Antibody Fv variants against a Pseudomonadota glutaredoxin

The starting design was an antibody Fv modelled on a glutaredoxin from Pseudomonadota, where it sat over an exposed loop and the beginning of the helix that follows.

Target sequence: MKSVEIYTSPLCGFCHAAKRLLKQKGVEFSEVNVLTNPGRKQEMIQRANGGYTVPQIFIGETHVGGCDELYALEQAGKLDPLLAA

Starting design: VH: QVQLVQSGAEVKKPGASVKVSCKASGYTFTYYDMHWVRQAPGQGLEWMGYINADNGATKYHQNFKDRVTMTRDTSISTAYMELSRLRSDDTAVYYCARLEVAHTPSYIFLYWGQGTTVTVSS VL: DIVMSQSPSSLSASVGDRVTITCKSSQSLFNKFYGLYELAWYQQKPGKSPKLLIYWADIRVSGVPDRFSGSGSGTDFTLTISSLQPEDFATYYCQQTLPNGTFGQGTKLEIK

Backbone model:
Amino acid sequence: MKSVEIYTSPLCGFCHAAKRLLKQKGVEFSEVNVLTNPGRKQEMIQRANGGYTVPQIFIGETHVGGCDELYALEQAGKLDPLLAA
Amino acid sequence: QVQLVQSGAEVKKPGASVKVSCKASGYTFTYYDMHWVRQAPGQGLEWMGYINADNGATKYHQNFKDRVTMTRDTSISTAYMELSRLRSDDTAVYYCARLEVAHTPSYIFLYWGQGTTVTVSS
Amino acid sequence: DIVMSQSPSSLSASVGDRVTITCKSSQSLFNKFYGLYELAWYQQKPGKSPKLLIYWADIRVSGVPDRFSGSGSGTDFTLTISSLQPEDFATYYCQQTLPNGTFGQGTKLEIK
């Protein structure tokens, strides 16, 4: 099972929705709170090729993107294979 | 360290216009919308609208759309709210406010300016 | 526009009291996509800007004392202060946090 990392902020509704989908899939993930860890926001932006919004989601070495991209993978039936590899 | 510092108090006559400034610091100004909320004396808070600091796009509450103009100057990280054709019931404290998260439909205001008192009297 | 109604309009209480303030919306505040209620509570002291206390109905902002709690669902929401402190005398506002962000009219909490 690949590692899952999500960058979040406390007041982020899209972050909550993304975490909700991951929990429904039974996926354990690590959460990086960019409000309480300001230095980790620059890390997120760099890893996301300039993406400054939350959430930013990484499955293994794959940058999925944000909440919309995660849900699009699920809708297309592509999220489970990405997690399993 | 997010700070929103607003321009000073204004006294205006009915029919005039007022332009309130909100200078932002402690974050990348263009990443976040700037919202404006007002509060009449002894009354509650009323959302007026927002401006996208990056591209200048605005959304105004229906009650203000005919009289409000929101602008920004990205070179000095400053947002502006101008209200025209002032009436006595426009007497209020005007706040700029920012969400914690960029470009979200949830209007949760974590950061507030100190407020600008606008008094409209003859 | 979603109408937000608070009760009571004002309240007198003593230090140490348990205080409840209610907020009703004209329609459900449930956000089906997020799975949460779009409701926030603010504290405002005279001459100061509002301070966010609670968001999504029941989540405290970091640094807000645990004597403040939010609850509710659908259209009915409550802010509770479990043991009132001298610094809690203020006006409290609920807000629906869907677009346009409508506020309640406020509840003024005064020292008895």

Numbering runs sequentially along each chain. Target L11 was surrounded by E100, V101 and I108 of VH CDR3, together with VL Y55 and W56. In VL CDR1, F33, Y34 and L36 lay along the target helix from G13 to R20. VH Y31 and H103 met target Y52, and VH Y32 reached target K41.

All structures and effects here were computed, and none was confirmed by experiment. Each mutant was built on and compared with the template, meaning the best design up to that point.

VL Y55F removed the hydroxyl from a framework tyrosine that lay against target P10 and L11 and hydrogen-bonded to the P10 backbone. The predicted loss was large. The mutant could not be placed reliably on the target, so a role for the hydroxyl in seating the loop is only an inference.

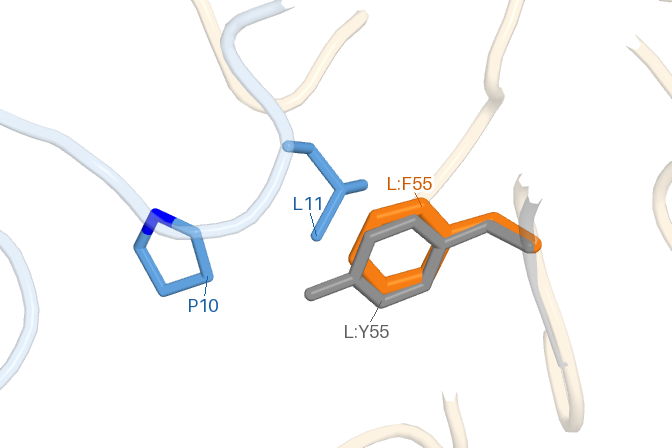
VL Y55F laid onto the template's pose near target P10 and L11, with the old side chain gray, the new one orange and target residues blue. The close-ups each come from a single predicted structure, whose polar contacts are dashed; some don't hold up in repeat predictions, and the text doesn't count them.

VL Y34K/L36S changed two CDR1 residues. VL Y34 had rested on target G13 and F14, its backbone bonded to H16 and R20, while VL L36 had leaned on target H16. The pair came out far behind in the prediction, with no dependable binding arrangement. Polar side chains may have covered the helix poorly, though neither replacement was tested alone.

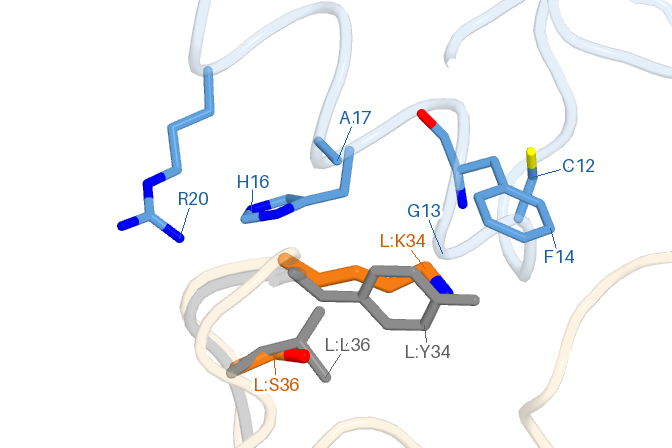
VL Y34K/L36S superimposed on the template's pose beside target G13, F14, H16 and R20.

VL Y34F took only the hydroxyl from that same tyrosine over target G13 and F14. The modelled interface improved greatly, and this mutant became the template. The ring kept both packing contacts, although the backbone hydrogen bonds were not seen in this model. A glycine and a phenylalanine offer a largely nonpolar surface, which probably suited a ring with no hydroxyl to bury.

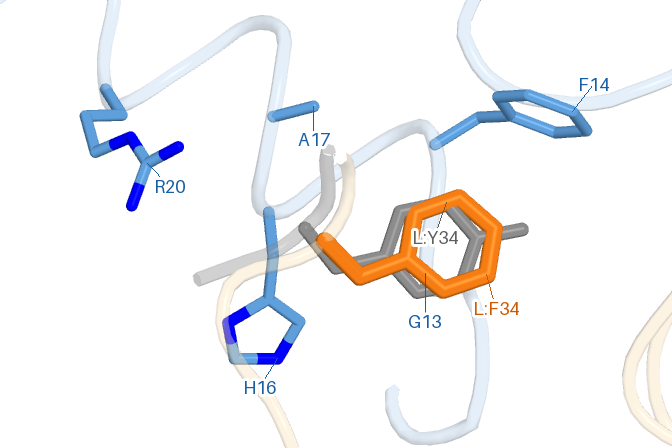
VL Y34F with target G13, F14, H16, A17 and R20.

VH E100V replaced a CDR3 glutamate that hydrogen-bonded to target S9 and the L11 backbone and contacted L11 and L35. It was predicted to diminish binding sharply. No trustworthy complex emerged, but a short, nonpolar valine side chain cannot make those hydrogen bonds, which is a plausible cause.

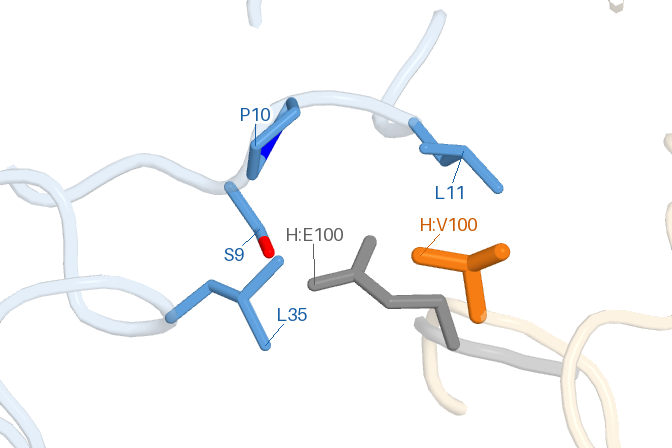
VH E100V overlaid on the template's pose among target S9, P10, L11 and L35.

VH L110M/VL Y37N altered two CDR residues, neither in consistent contact with the target. The mutant outperformed the template in silico, and both replacements were carried forward. VH M110 now reached target L11, VL N37 still had no regular partner on the target, and VH E100 lost its bond to the target L11 backbone. The flexible methionine may have added useful nonpolar packing, but its share cannot be separated from that of the asparagine.

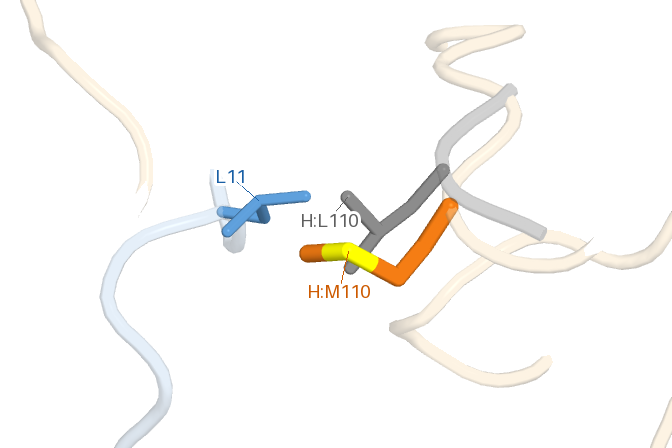
VH L110M next to target L11.

VL V61L lengthened a CDR2 side chain that had not steadily engaged the target. The result was a predicted gain, and the leucine joined the template. It only grazed target L11, while VH M110 ceased to pack there. These small shifts do not readily explain the improvement.

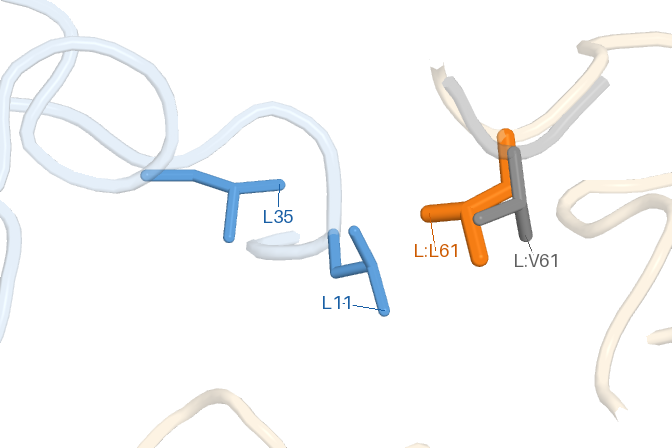
VL V61L with target L11 and L35.

VH Y31E/VL F34Y put an acid in place of the CDR1 tyrosine lying against target Y52 and returned the hydroxyl to the ring over target G13 and F14. The modelled interface deteriorated severely. VH E31 still touched target Y52 and formed a salt bridge with K41, and the backbone bond from VL position 34, made to target R20 in this template, moved to H16. The earlier single replacement suggests that the hydroxyl contributed to the loss, and removing the VH ring may have added to it.

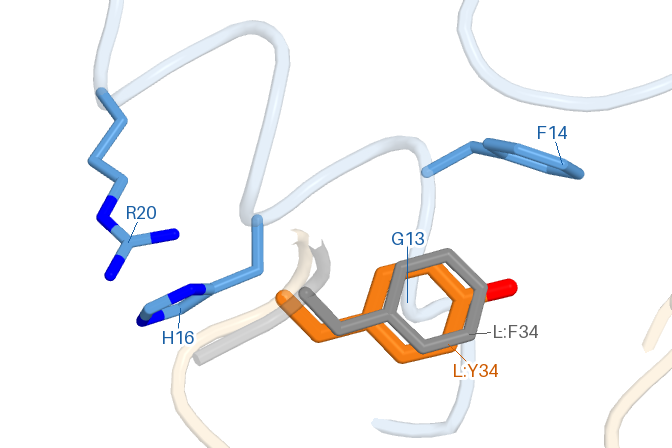
VL F34Y alongside target G13, F14, H16 and R20.

VH E100Y/M110Q exchanged the glutamate, now bonded to target S9 and resting on L35, and the methionine, which just brushed target L35. This mutant fell far behind in the prediction, and its position on the target was uncertain. A bulky, uncharged tyrosine may have fitted the glutamate's site poorly, although the glutamine could also have mattered.

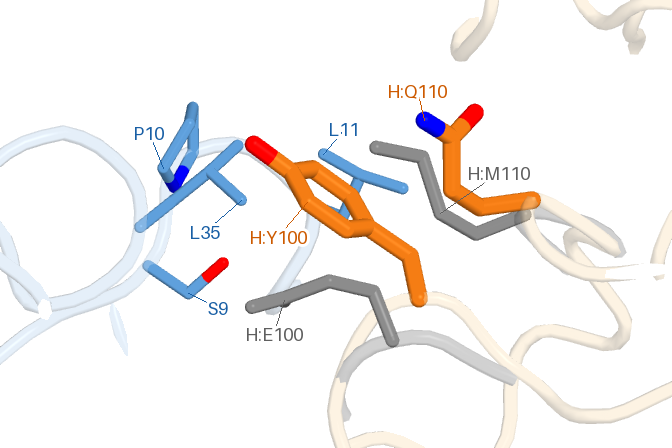
VH E100Y/M110Q laid onto the template's pose near target S9, P10, L11 and L35.

VH H103K/VL K32S changed a CDR3 histidine that both packed against and hydrogen-bonded to target Y52, and a CDR1 lysine at the fringe of target R20. Predicted binding was essentially unchanged, so the template stayed. VH K103 lacked the hydrogen bond but lay along target Y52 and T53, and VL S32 remained marginal to target R20. Packing by the long lysine chain may have made up for the missing bond.

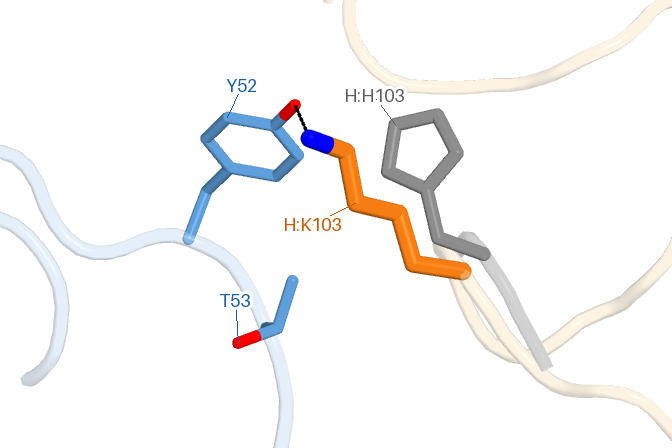
VH H103K beside target Y52 and T53.

VH E100Q swapped the acid beside target S9 and L35 for an amide of nearly the same shape. It underperformed by a wide margin in silico. The glutamine kept the bond to target S9, added one to the L11 backbone and packed against L11 in place of L35. Nearby, VL W56 lost a bond to the target P10 backbone and gained contact with C12. Since hydrogen bonding survived at VH position 100, the negative charge itself may matter, although no salt bridge was seen.

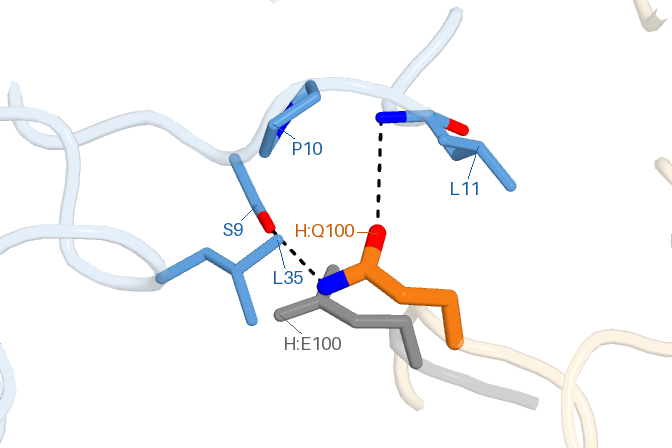
VH E100Q among target S9, P10, L11 and L35.

VH M110I introduced a branched side chain where methionine had skimmed target L35. It was predicted to diminish binding and was not kept. The isoleucine packed against target L11, and VH V101 gained contact with target V54, so the contacts do not account for the loss. Branching close to the backbone may have suited the CDR3 loop less well.

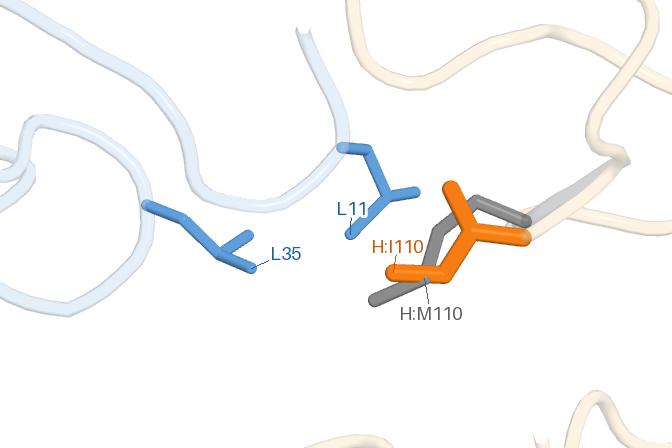
VH M110I with target L11 and L35.

VH Y32D replaced the CDR1 tyrosine that hydrogen-bonded to target K41. A large predicted loss followed. The aspartate made no lasting contact with the target, probably because it was too short to reach the lysine despite their complementary charges.

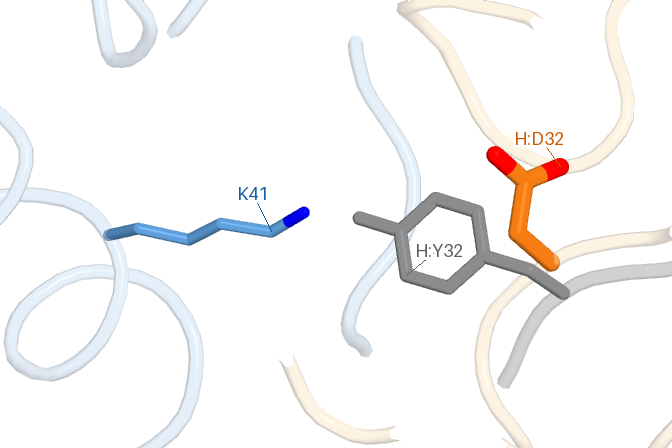
VH Y32D and target K41.

VH Y31I substituted an aliphatic side chain for the ring that lay against target Y52. The modelled interface deteriorated markedly. Isoleucine still touched target Y52, which suggests that nonpolar contact alone was insufficient and that a broad aromatic ring made the better partner.

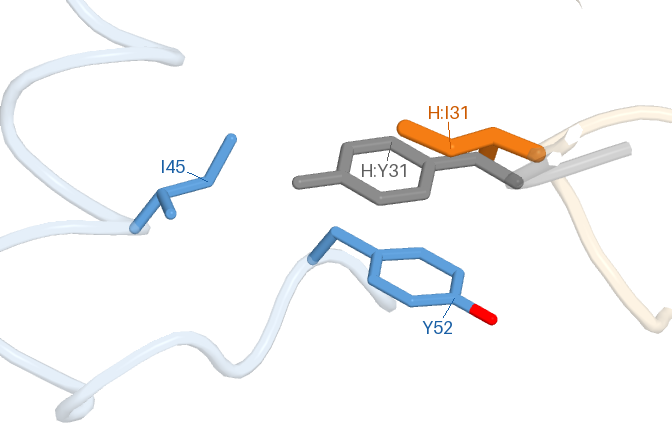
VH Y31I near target I45 and Y52.

VL G35E/I59E placed acids at a CDR1 glycine in glancing contact with target R20 and at a CDR2 isoleucine with no persistent target contact. The mutant came out about level in the prediction, and neither replacement was retained. VL E35 lay against target R20 and formed a salt bridge with it, while VL E59 stayed unengaged. The cost of taking charged groups out of water may have cancelled the benefit of pairing them.

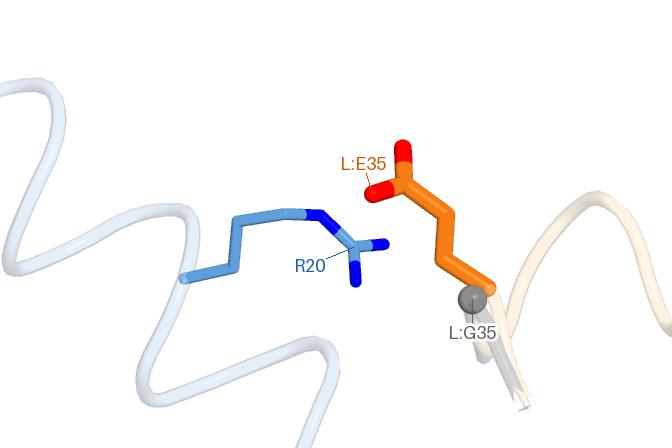
VL G35E beside target R20.

VH Y31K/VL F34L removed two rings, the first from target Y52 and the second from target G13 and F14. In silico, the pair underperformed heavily. VH K31 still met target Y52, but VL L34 lost target F14 and moved its backbone bond from R20 to H16. Among other shifts, VH H103 stopped packing against target Y52, as did VL F33 against target C67. Both aromatic patches seem to have loosened, and the loss cannot be assigned to just one.

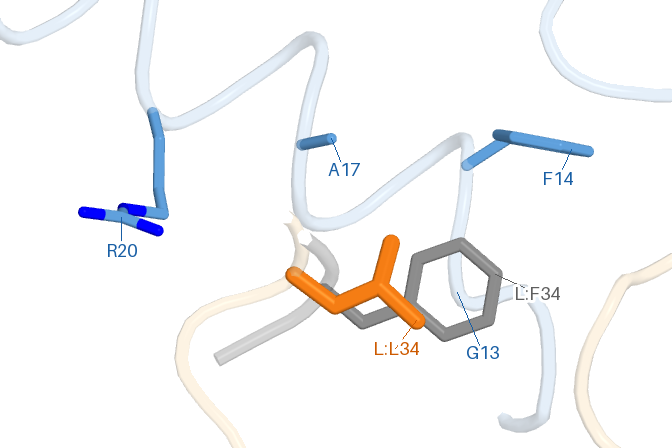
VL F34L with target G13, F14, A17 and R20.

VH Y31E/VL L36I changed the tyrosine against target Y52 and the leucine against target H16. The prediction put it far behind the template. VH E31 again contacted target Y52 and formed a salt bridge with K41, whereas VL I36 scarcely reached target H16. VL W56 picked up target C12 and H16 but lost its bond to the P10 backbone. The salt bridge apparently could not offset the missing ring, the thinner contact at VL position 36, or both.

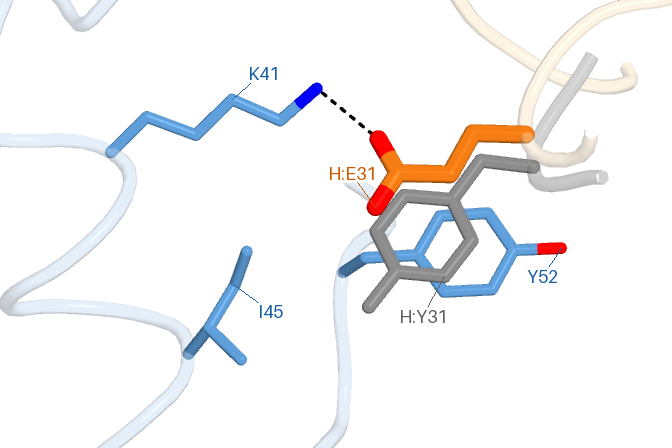
VH Y31E near target K41, I45 and Y52.

VL F34G removed the whole side chain that covered target G13 and F14. This was predicted to diminish binding greatly. Glycine made only faint contact with target G13, H16, A17 and R20, and a new bond from the VL K32 backbone to target R20 did not compensate. Lost ring packing was the likely cause, perhaps together with a more flexible loop.

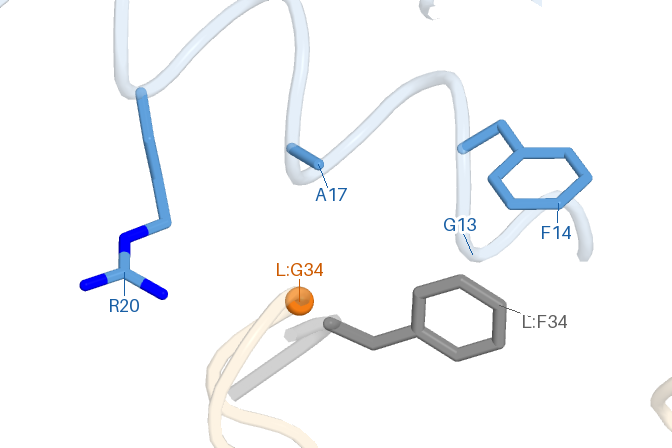
VL F34G alongside target G13, F14, A17 and R20.

The best design overall carried VH L110M and VL Y34F/Y37N/V61L. It came out far ahead of the starting design in the prediction, and its interface was modelled with confidence.

Final design: VH: QVQLVQSGAEVKKPGASVKVSCKASGYTFTYYDMHWVRQAPGQGLEWMGYINADNGATKYHQNFKDRVTMTRDTSISTAYMELSRLRSDDTAVYYCARLEVAHTPSYIFMYWGQGTTVTVSS VL: DIVMSQSPSSLSASVGDRVTITCKSSQSLFNKFFGLNELAWYQQKPGKSPKLLIYWADIRLSGVPDRFSGSGSGTDFTLTISSLQPEDFATYYCQQTLPNGTFGQGTKLEIK

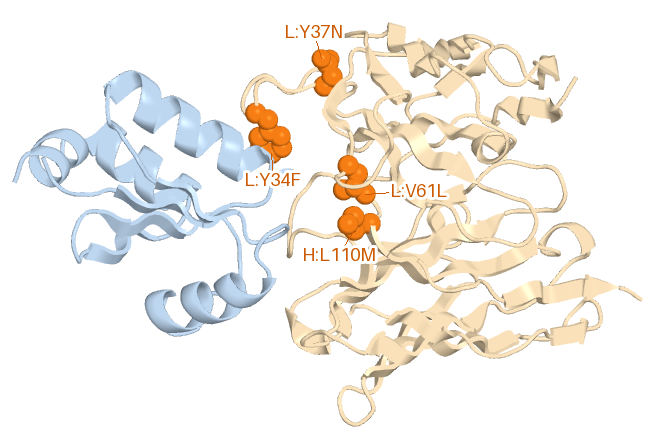
The whole final complex, with the target pale blue, the binder pale orange and side chains that differ from the start as orange spheres.

The predictions favor a binder that covers the target helix with nonpolar rings and encloses target L11. On the helix, VL F33 and F34 supplied the rings, with VL L36 beside target H16. Phenylalanine was preferred at VL position 34 over both tyrosine and glycine. VH V101 and I108 and VL Y55 and W56 surrounded target L11. Tyrosine was favored over phenylalanine at VL position 55, even though its hydrogen bond was absent from the final model. At the edge of this patch, the predictions preferred leucine to valine at VL position 61 and methionine to isoleucine at VH position 110.

They also favor glutamate at VH position 100, next to target S9, and tyrosines at VH positions 31 and 32, facing target Y52 and K41. VH position 103 appeared more tolerant, accepting lysine in one paired mutant. The changes to avoid are neutralizing VH E100 and giving up the aromatic rings at VH positions 31 and 32 or VL position 34. No mutant that added a salt bridge to target K41 or R20 brought a predicted gain.